The target is the RNA-binding protein KhpA.

Target sequence: MEELLITLVTGLVEDKAAVQVQKDEPNEEGVTVYHIHVAADDMGRVIGKQGRIAKAIRTVMRAAAVRVGEKIQVDID

Starting antibody Fv, with its VH and VL chains each numbered sequentially: VH: QVQLVQSGAELKKPGASVKLSCKASGYTFTTYAISWVKQATGQGLEWIGEIRPSSGDTYYNEKFKGRATLTADKSTSTAYMELRSLRSEDSAVYFCARVSYSLGLLIWGTGTTVTVSS VL: DIQMTQSPSSLSASVGDRVTITCKASDHDFFGVAWYQQKPGQAPRLLISGDLERATGVPSRFSGSGTGKDYTLTISSLQPEDFATYYCQQHNLKYVTFGGGTKVEIK

Predicted structure:
């Protein structure tokens, strides 16, 4: 899951070294939050206008999560 | 777990200053921006400004520019908001909140009530 | 700065009603629109994140939609615990703007 998220985001950013992923423990609802941090100048590339790119990233991550039986949320910072 | 703990209520006179604190715990303080939000009694939410603890970069609502100062102390994981030249309309609850640019303000502090009276 | 014009400012509704709240941005240059619920004496609670998805733990009767400058929060069947004030919010990296709020009251 983390490697997939890093791969997706690294393909979008200029500062690849600034990309960091943090995985929380599942919350009370069993949802695992994945946090990905990027350089400020890259934030627009990862989120996209009206969140379209971020939504696409979440769609891919949720599809992968279904295969492993995980409930997830993706937080792009 | 992730928490933002805010300082206690303040009673001030017009013309004074106040410095509010917001102590973060349960996450790496420098990885997220902190926003400050004002809410006067019976009123809506008004953004004051935002600080990125990693860089010290700040952004302000023009309405508060010149009166509000946002700072962060990385060693104590604490964000501060100072408001100078207090007026009666500054009486409000002041919230801090952790910023996610993709999700919004998911984690909020409990708020600090500031009362400005003659 | 991007202004968020929220309407209506208040509405009265009965349990079971479908409620629609709108928010219009003055410009396109923002990351998305989030929605918050606030009850008296509490901090706001995130309902709909900026990607128009429900936040964790938010009932399925809440949904967000929108494109361009026009965004909508819908409550498909109003419940007693949904009587609250609702805010939209945009973020464009440098500025946060809230809508004026919509107070949902019992009819």
């Amino acid at each position: 899951m983390e490697e997939l998220l890093i791969t997706l985001v690294t393909g979008l950013v200029e500062d690849k070294a600034a990309v960091q992923v943090q995985k929380d423990e599942p919350n009370e609802e069993g949802v695992t939050v994945y946090h990905i941090h990027v350089a400020a100048d890259d934030m627009g590339r990862v989120i996209g206008k009206q969140g379209r790119i971020a939504k696409a990233i979440r769609t891919v991550m949720r599809a992968a999560a279904v295969r492993v039986g995980e409930k997830i949320q993706v937080d792009i910072d | 777990q992730v928490q933002l703990v805010q300082s206690g209520a303040e009673l001030k006179k017009p013309g004074a200053s106040v410095k509010l604190s917001c102590k973060a715990s349960g996450y790496t303080f420098t990885t997220y921006a902190i926003s400050w939000v004002k809410q006067a009694t019976g009123q809506g939410l008004e953004w004051i400004g935002e600080i990125r603890p990693s860089s010290g970069d700040t952004y302000y609502n023009e309405k508060f520019k010149g009166r509000a100062t946002l700072t962060a102390d990385k060693s104590t994981s604490t964000a501060y908001m100072e408001l100078r030249s207090l007026r009666s309309e500054d009486s409000a609850v002041y919230f801090c909140a952790r910023v996610s640019y993709s999700l919004g303000l998911l984690i909020w502090g409990t708020g600090t009530t500031v009362t400005v009276s003659s | 700065d991007i202004q968020m014009t929220q309407s209506p400012s208040s509405l009265s509704a009965s349990v079971g009603d479908r409620v629609t709240i709108t928010c219009k941005a003055s410009d396109h240059d923002f990351f998305g629109v989030a929605w918050y619920q606030q009850k008296p004496g509490q901090a706001p609670r995130l309902l709909i994140s900026g990607d128009l998805e429900r936040a964790t733990g938010v009932p399925s009767r809440f949904s967000g939609s929108g494109t361009g400058k026009d965004y909508t929060l819908t409550i498909s069947s109003l419940q007693p615990e949904d009587f609250a004030t609702y805010y939209c919010q945009q973020h464009n990296l440098k500025y946060v703007t809230f809508g004026g709020g919509t107070k949902v009251e019992i009819k």

None of these binders has been made or assayed, so every structure and outcome is a computed prediction.

## Trial 1: VL position 31

The first mutation is F to H at position 31 of VL, in CDR-L1. F31 lies against target M43, G44 and I47, and shares a backbone hydrogen bond with target G51. Predicted affinity holds steady, so the starting sequence remains the working design. Histidine keeps these contacts except M43 and adds a hydrogen bond to the target G48 backbone, perhaps offsetting the lost packing.

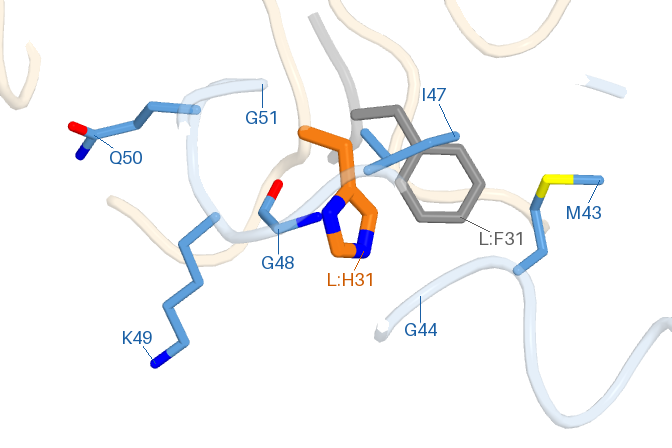
VL F31 to H near target M43, G44, I47 and G48, with the old side chain gray, the new one orange and the target blue. Dashes in these pictures mark polar contacts in a single prediction; the discussion ignores those that don't recur across predictions.

## Trial 2: VH position 102 and VL position 31

S to R at position 102 of VH, in CDR-H3, accompanies F to A at position 31 of VL. S102 hydrogen-bonds to target R58 and the I76 backbone, while F31 covers the patch around I47. The modelled interface deteriorates, and both mutations are dropped. No reliable pose emerges. Arginine may repel R58, or alanine may leave the patch bare, but the two effects cannot be separated.

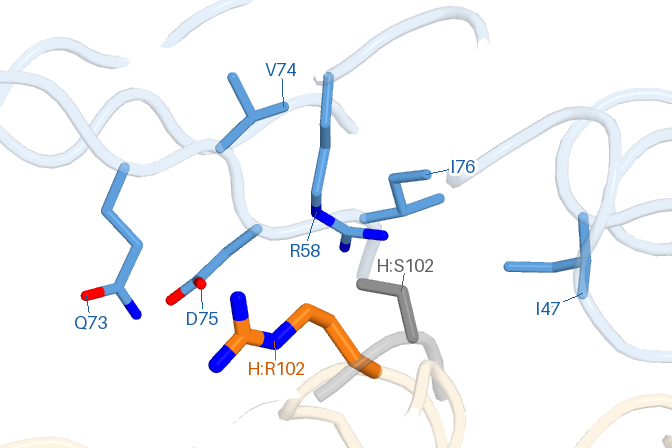
VH S102 to R beside target R58, D75 and I76.

## Trial 3: VH position 31

Next is T to S at position 31 of VH, a CDR-H1 site that only grazes target Q22 and H37. The variant is level by the score and is not kept. Its pose is uncertain, so one can only suggest that threonine's methyl group contributes little.

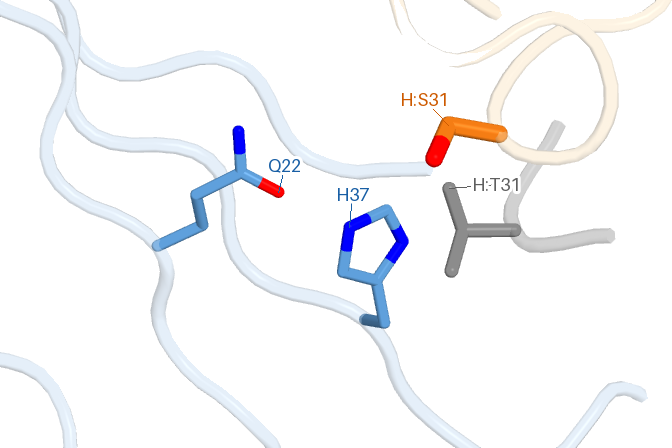
VH T31 to S near target Q22 and H37.

## Trial 4: VL position 56

VL T56, in CDR-L2, brushes target E29 and Q73. With T to W at position 56, predicted affinity is essentially unchanged, and threonine stays. Tryptophan reaches target V31, but this contact is probably too peripheral to matter.

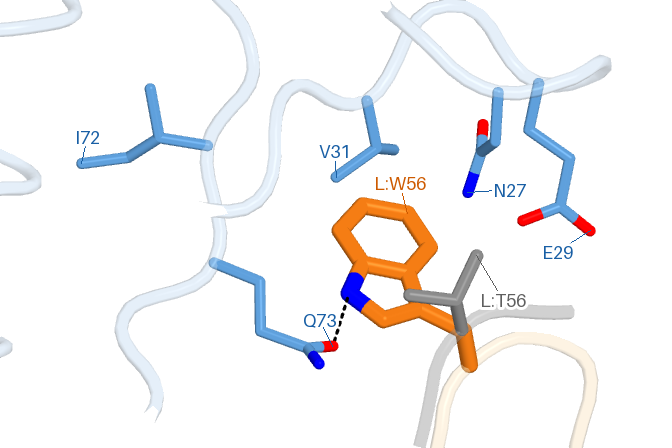
VL T56 to W near target E29, V31 and Q73.

## Trial 5: VH position 103

The mutation L to F at position 103 of VH enlarges a CDR-H3 residue resting on target D75. The modelled interface is comparable, and leucine is retained. Phenylalanine touches Q73 as well as D75, but these polar residues may offer little reward for extra hydrophobic surface.

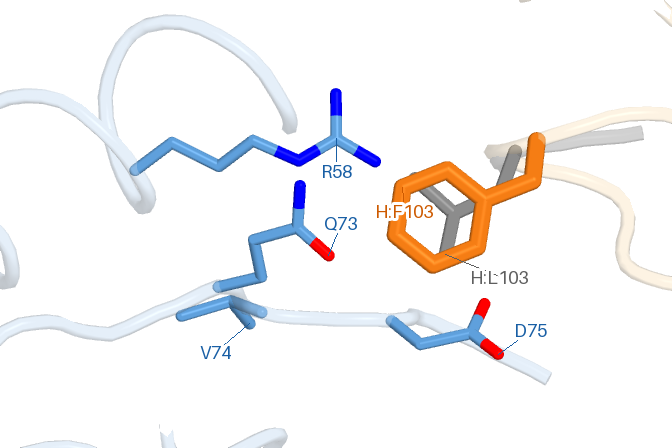
VH L103 to F beside target Q73 and D75.

## Trial 6: VH position 103 and VL position 93

This trial combines L to D at position 103 of VH with L to Y at position 93 of VL, in CDR-L3. The leucines contact target D75 and M43, respectively. The pair is inferior by the score and is discarded. Neither new residue can be placed with confidence. Repulsion between aspartate and D75 is plausible, as is crowding by tyrosine.

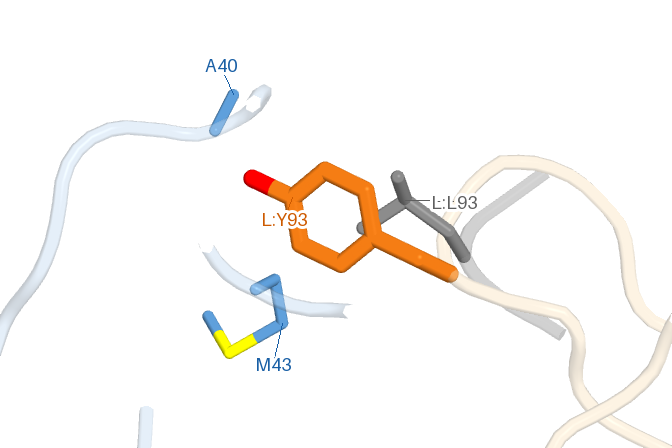
VL L93 to Y near target A40 and M43.

## Trial 7: VL position 93

Here L to I at position 93 of VL reshapes the side chain that meets target M43. Predicted affinity scarcely moves, and the working design stands. Similar size and hydrophobicity could explain the tie, although the pose is too uncertain to show whether the contact survives.

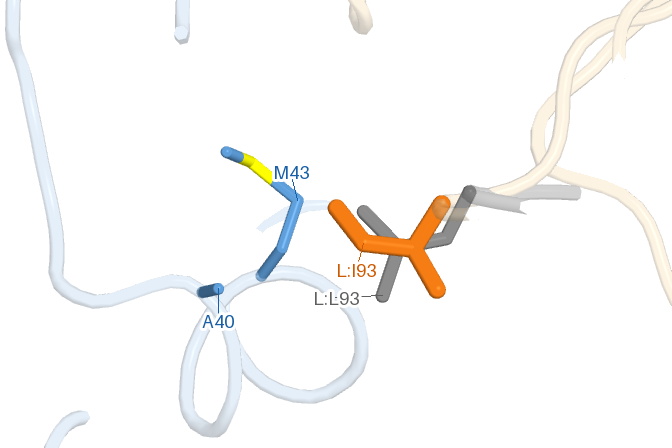
VL L93 to I near target A40 and M43.

## Trial 8: VL position 51

VL D51, in CDR-L2, forms a salt bridge with target R58. The mutation D to S at position 51 leaves the modelled interface about as good as before and is not adopted. Serine hydrogen-bonds to R58 and touches target G51, while VL E53 picks up a salt bridge to R58. With this neighbor apparently compensating, the charge at position 51 seems dispensable.

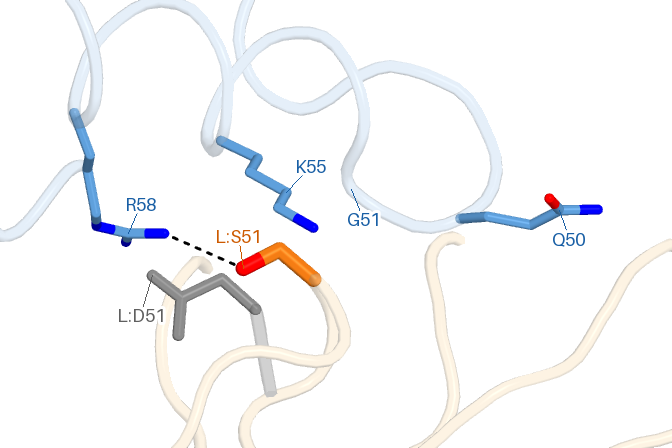
VL D51 to S near target G51, K55 and R58.

## Trial 9: VH position 31 and VL position 31

T to I at position 31 of VH, on the fringe by target Q22 and H37, joins F to W at position 31 of VL, over target M43, G44 and I47. The result is a tie by the score, and neither is kept. Isoleucine leans on Q22, while tryptophan preserves phenylalanine's contacts and adds a backbone bond to target Q50. Together with the histidine result, this suggests that VL position 31 accepts several aromatic rings.

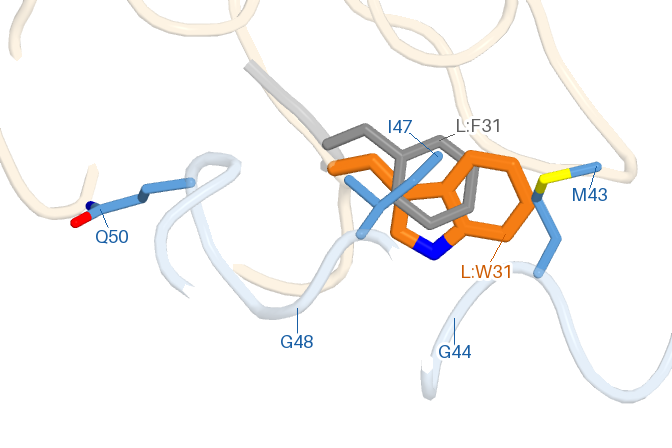
VL F31 to W beside target M43, G44, I47 and Q50.

## Trial 10: VH positions 100 and 103

Two CDR-H3 mutations come together in VH: S to W at position 100 and L to M at position 103. Serine hydrogen-bonds to target D75, and leucine rests against the same residue. Predicted affinity falls, so both are rejected. There is no dependable pose, and either change could have disturbed the fit around D75.

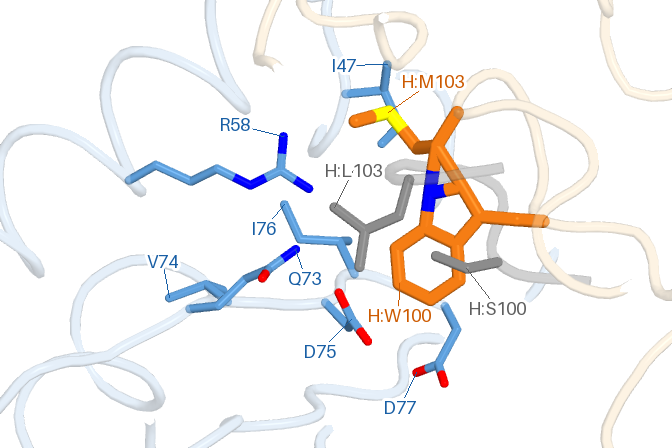
VH S100 to W and L103 to M near target Q73, D75, I76 and D77.

## Trial 11: VH position 31

With T to V at position 31 of VH, a methyl replaces the hydroxyl of a residue just within reach of target Q22 and H37. Predicted affinity stays level, and threonine remains. Valine settles against H37, but with serine and isoleucine also appearing in ties, this side chain seems to matter little.

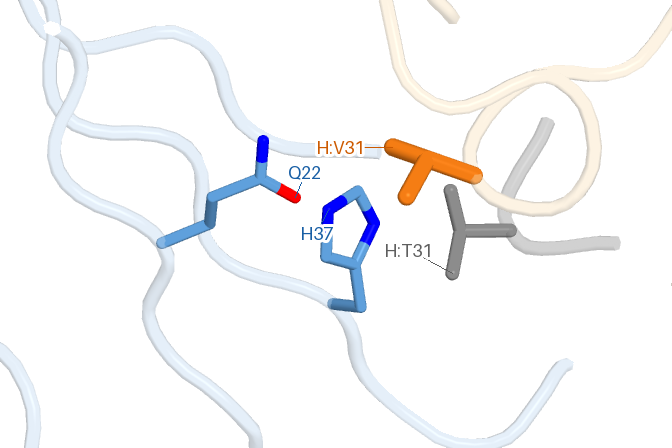
VH T31 to V near target Q22 and H37.

## Trial 12: VL position 51

The mutation D to Y at position 51 of VL replaces the aspartate paired with target R58. The modelled interface improves, and this variant becomes the working design. Tyrosine lies across target A54, K55 and R58. VL E53 again bridges to R58, while VH S102 loses its hydrogen bond there. Both serine and tyrosine let E53 take over the charge pairing, but the ring also covers the helix, which probably explains its advantage.

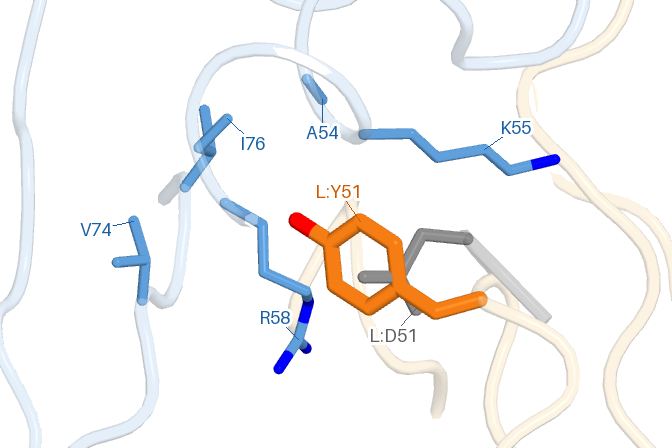
VL D51 to Y beside target A54, K55 and R58.

## Trial 13: VH position 100

Now S to W at position 100 of VH is tried alone, replacing the serine bonded to target D75. Predicted affinity falls sharply, and serine is retained. The model finds no convincing pose. The site probably needs a small hydrogen-bond donor and lacks room for an indole ring, which could also account for trial 10.

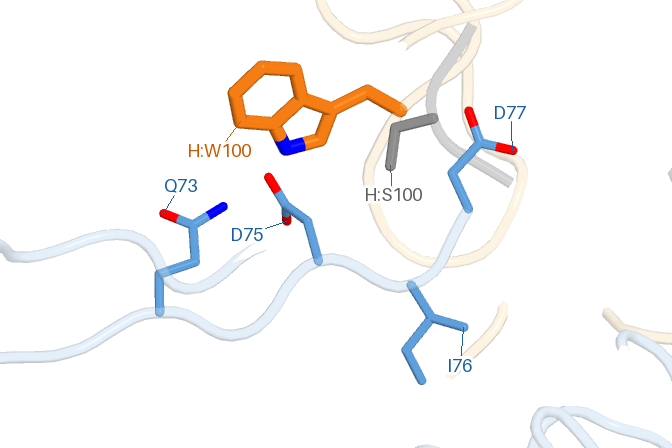
VH S100 to W near target D75, I76 and D77.

## Trial 14: VL position 53

VL E53, in CDR-L2, now forms salt bridges with both target R58 and R62. The variant with E to Y at position 53 is far inferior by the score and is set aside. Its pose is unresolved. With D51 already gone, this mutation likely leaves both arginines without an acidic partner.

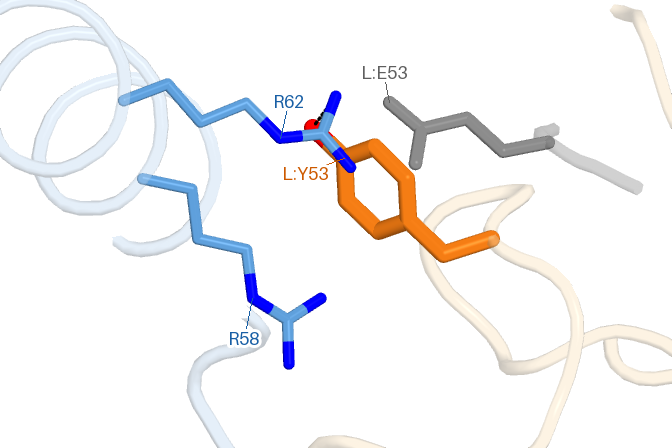
VL E53 to Y beside target R58 and R62.

## Trial 15: VH position 101

The mutation Y to K at position 101 of VH alters a CDR-H3 residue packed against target M43 and D77. Predicted affinity rises greatly, and lysine enters the working design. K101 still touches M43, and its backbone hydrogen-bonds to D77. Elsewhere in VH, R52 gains a salt bridge to D77, Y32 a hydrogen bond to D75, and T31 a backbone bond to target H37. A slimmer, flexible side chain may let VH settle closer to these strands. Its positive charge may also suit the acidic surface, though lysine forms no salt bridge itself.

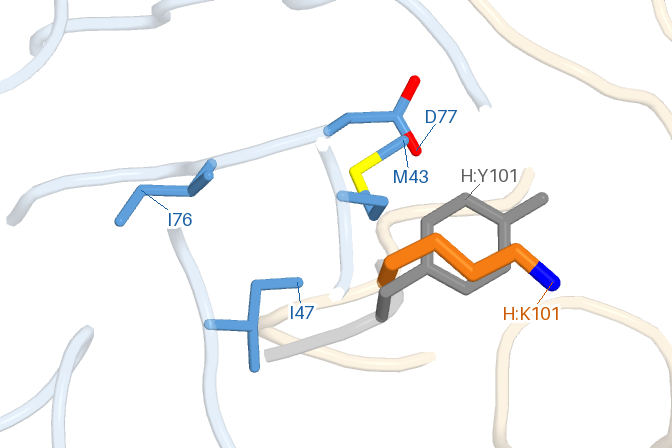
VH Y101 to K near target M43, I47, I76 and D77.

## Trial 16: VH position 101 and VL position 30

K to F at position 101 of VH is paired with F to K at position 30 of VL, in CDR-L1. K101 contacts target M43 and D77, while F30 packs against target Q50 and shares a backbone bond with it. The modelled interface deteriorates severely, and both are abandoned. No trustworthy pose is available. Restoring a ring at 101 may undo the previous gain, but a lysine at 30 could also be unwelcome near target K49.

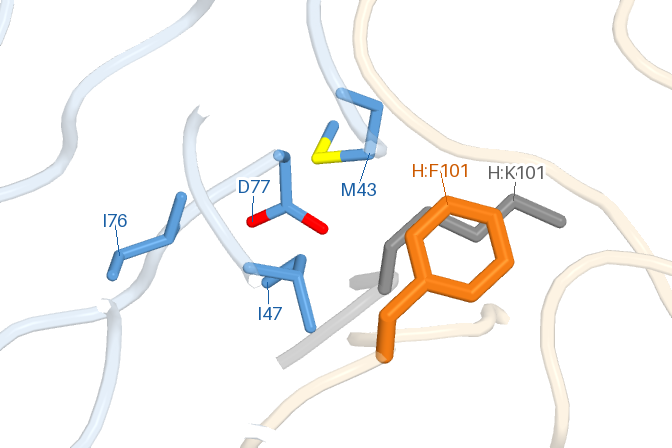
VH K101 to F near target M43, I47, I76 and D77.

## Trial 17: VH position 99 and VL position 50

V to I at position 99 of VH, in CDR-H3, comes with G to Y at position 50 of VL, in CDR-L2. The old residues make only glancing contact with target D77 and K55, respectively. The pair is superior by the score, and both are carried forward. The new side chains remain marginal, so their own contacts do not explain the gain. Elsewhere, VH K101 reaches target I47, VL D29 forms a salt bridge with target K49, and VL F31 trades M43 for G48. The loops may have shifted, but neither mutation can be credited alone.

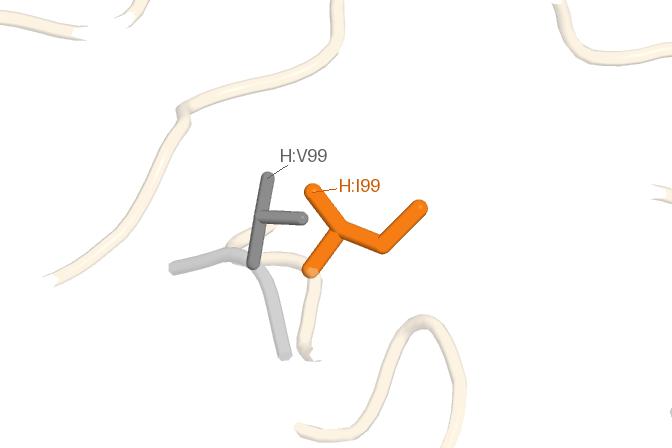
VH V99 to I, with no target residue close enough to be drawn.

## What the target wants

The best design comes from trial 17, and its predicted affinity is far above that of the start. It carries I99 and K101 in VH, and Y50 and Y51 in VL.

Final sequence: VH: QVQLVQSGAELKKPGASVKLSCKASGYTFTTYAISWVKQATGQGLEWIGEIRPSSGDTYYNEKFKGRATLTADKSTSTAYMELRSLRSEDSAVYFCARISKSLGLLIWGTGTTVTVSS VL: DIQMTQSPSSLSASVGDRVTITCKASDHDFFGVAWYQQKPGQAPRLLISYYLERATGVPSRFSGSGTGKDYTLTISSLQPEDFATYYCQQHNLKYVTFGGGTKVEIK

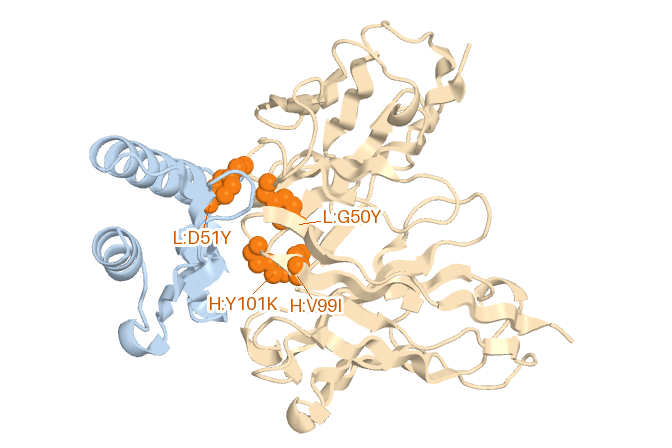
The whole final complex, with the target pale blue, the binder pale orange and side chains that differ from the start as orange spheres.

Along the target strand bearing D75, I76 and D77, the predictions favor polar partners. VH S100, S102 and Y32 hydrogen-bond to D75, S102 pairs with the I76 backbone, and VH R52 meets D77. Lysine is strongly preferred to tyrosine at VH 101, where it also reaches M43 and I47.

On the basic helix, they favor an aromatic ring at VL 51 over target A54, K55 and R58, with an acid at VL 53 for R58 and R62. Around target G44 to Q50, the modelled interface uses rings at VL 30 and 31, leucine at VL 93 and aspartate at VL 29. VH I99 and VL Y50 are supported only as a pair.

The clearest things to avoid are bulk at VH 100 and loss of the acid at VL 53. Arginine at VH 102, aspartate at VH 103 and lysine at VL 30 are suspect, but were tried only in combinations. The changes tried at VH 31 and VL 56, on the rim, bring no predicted gain.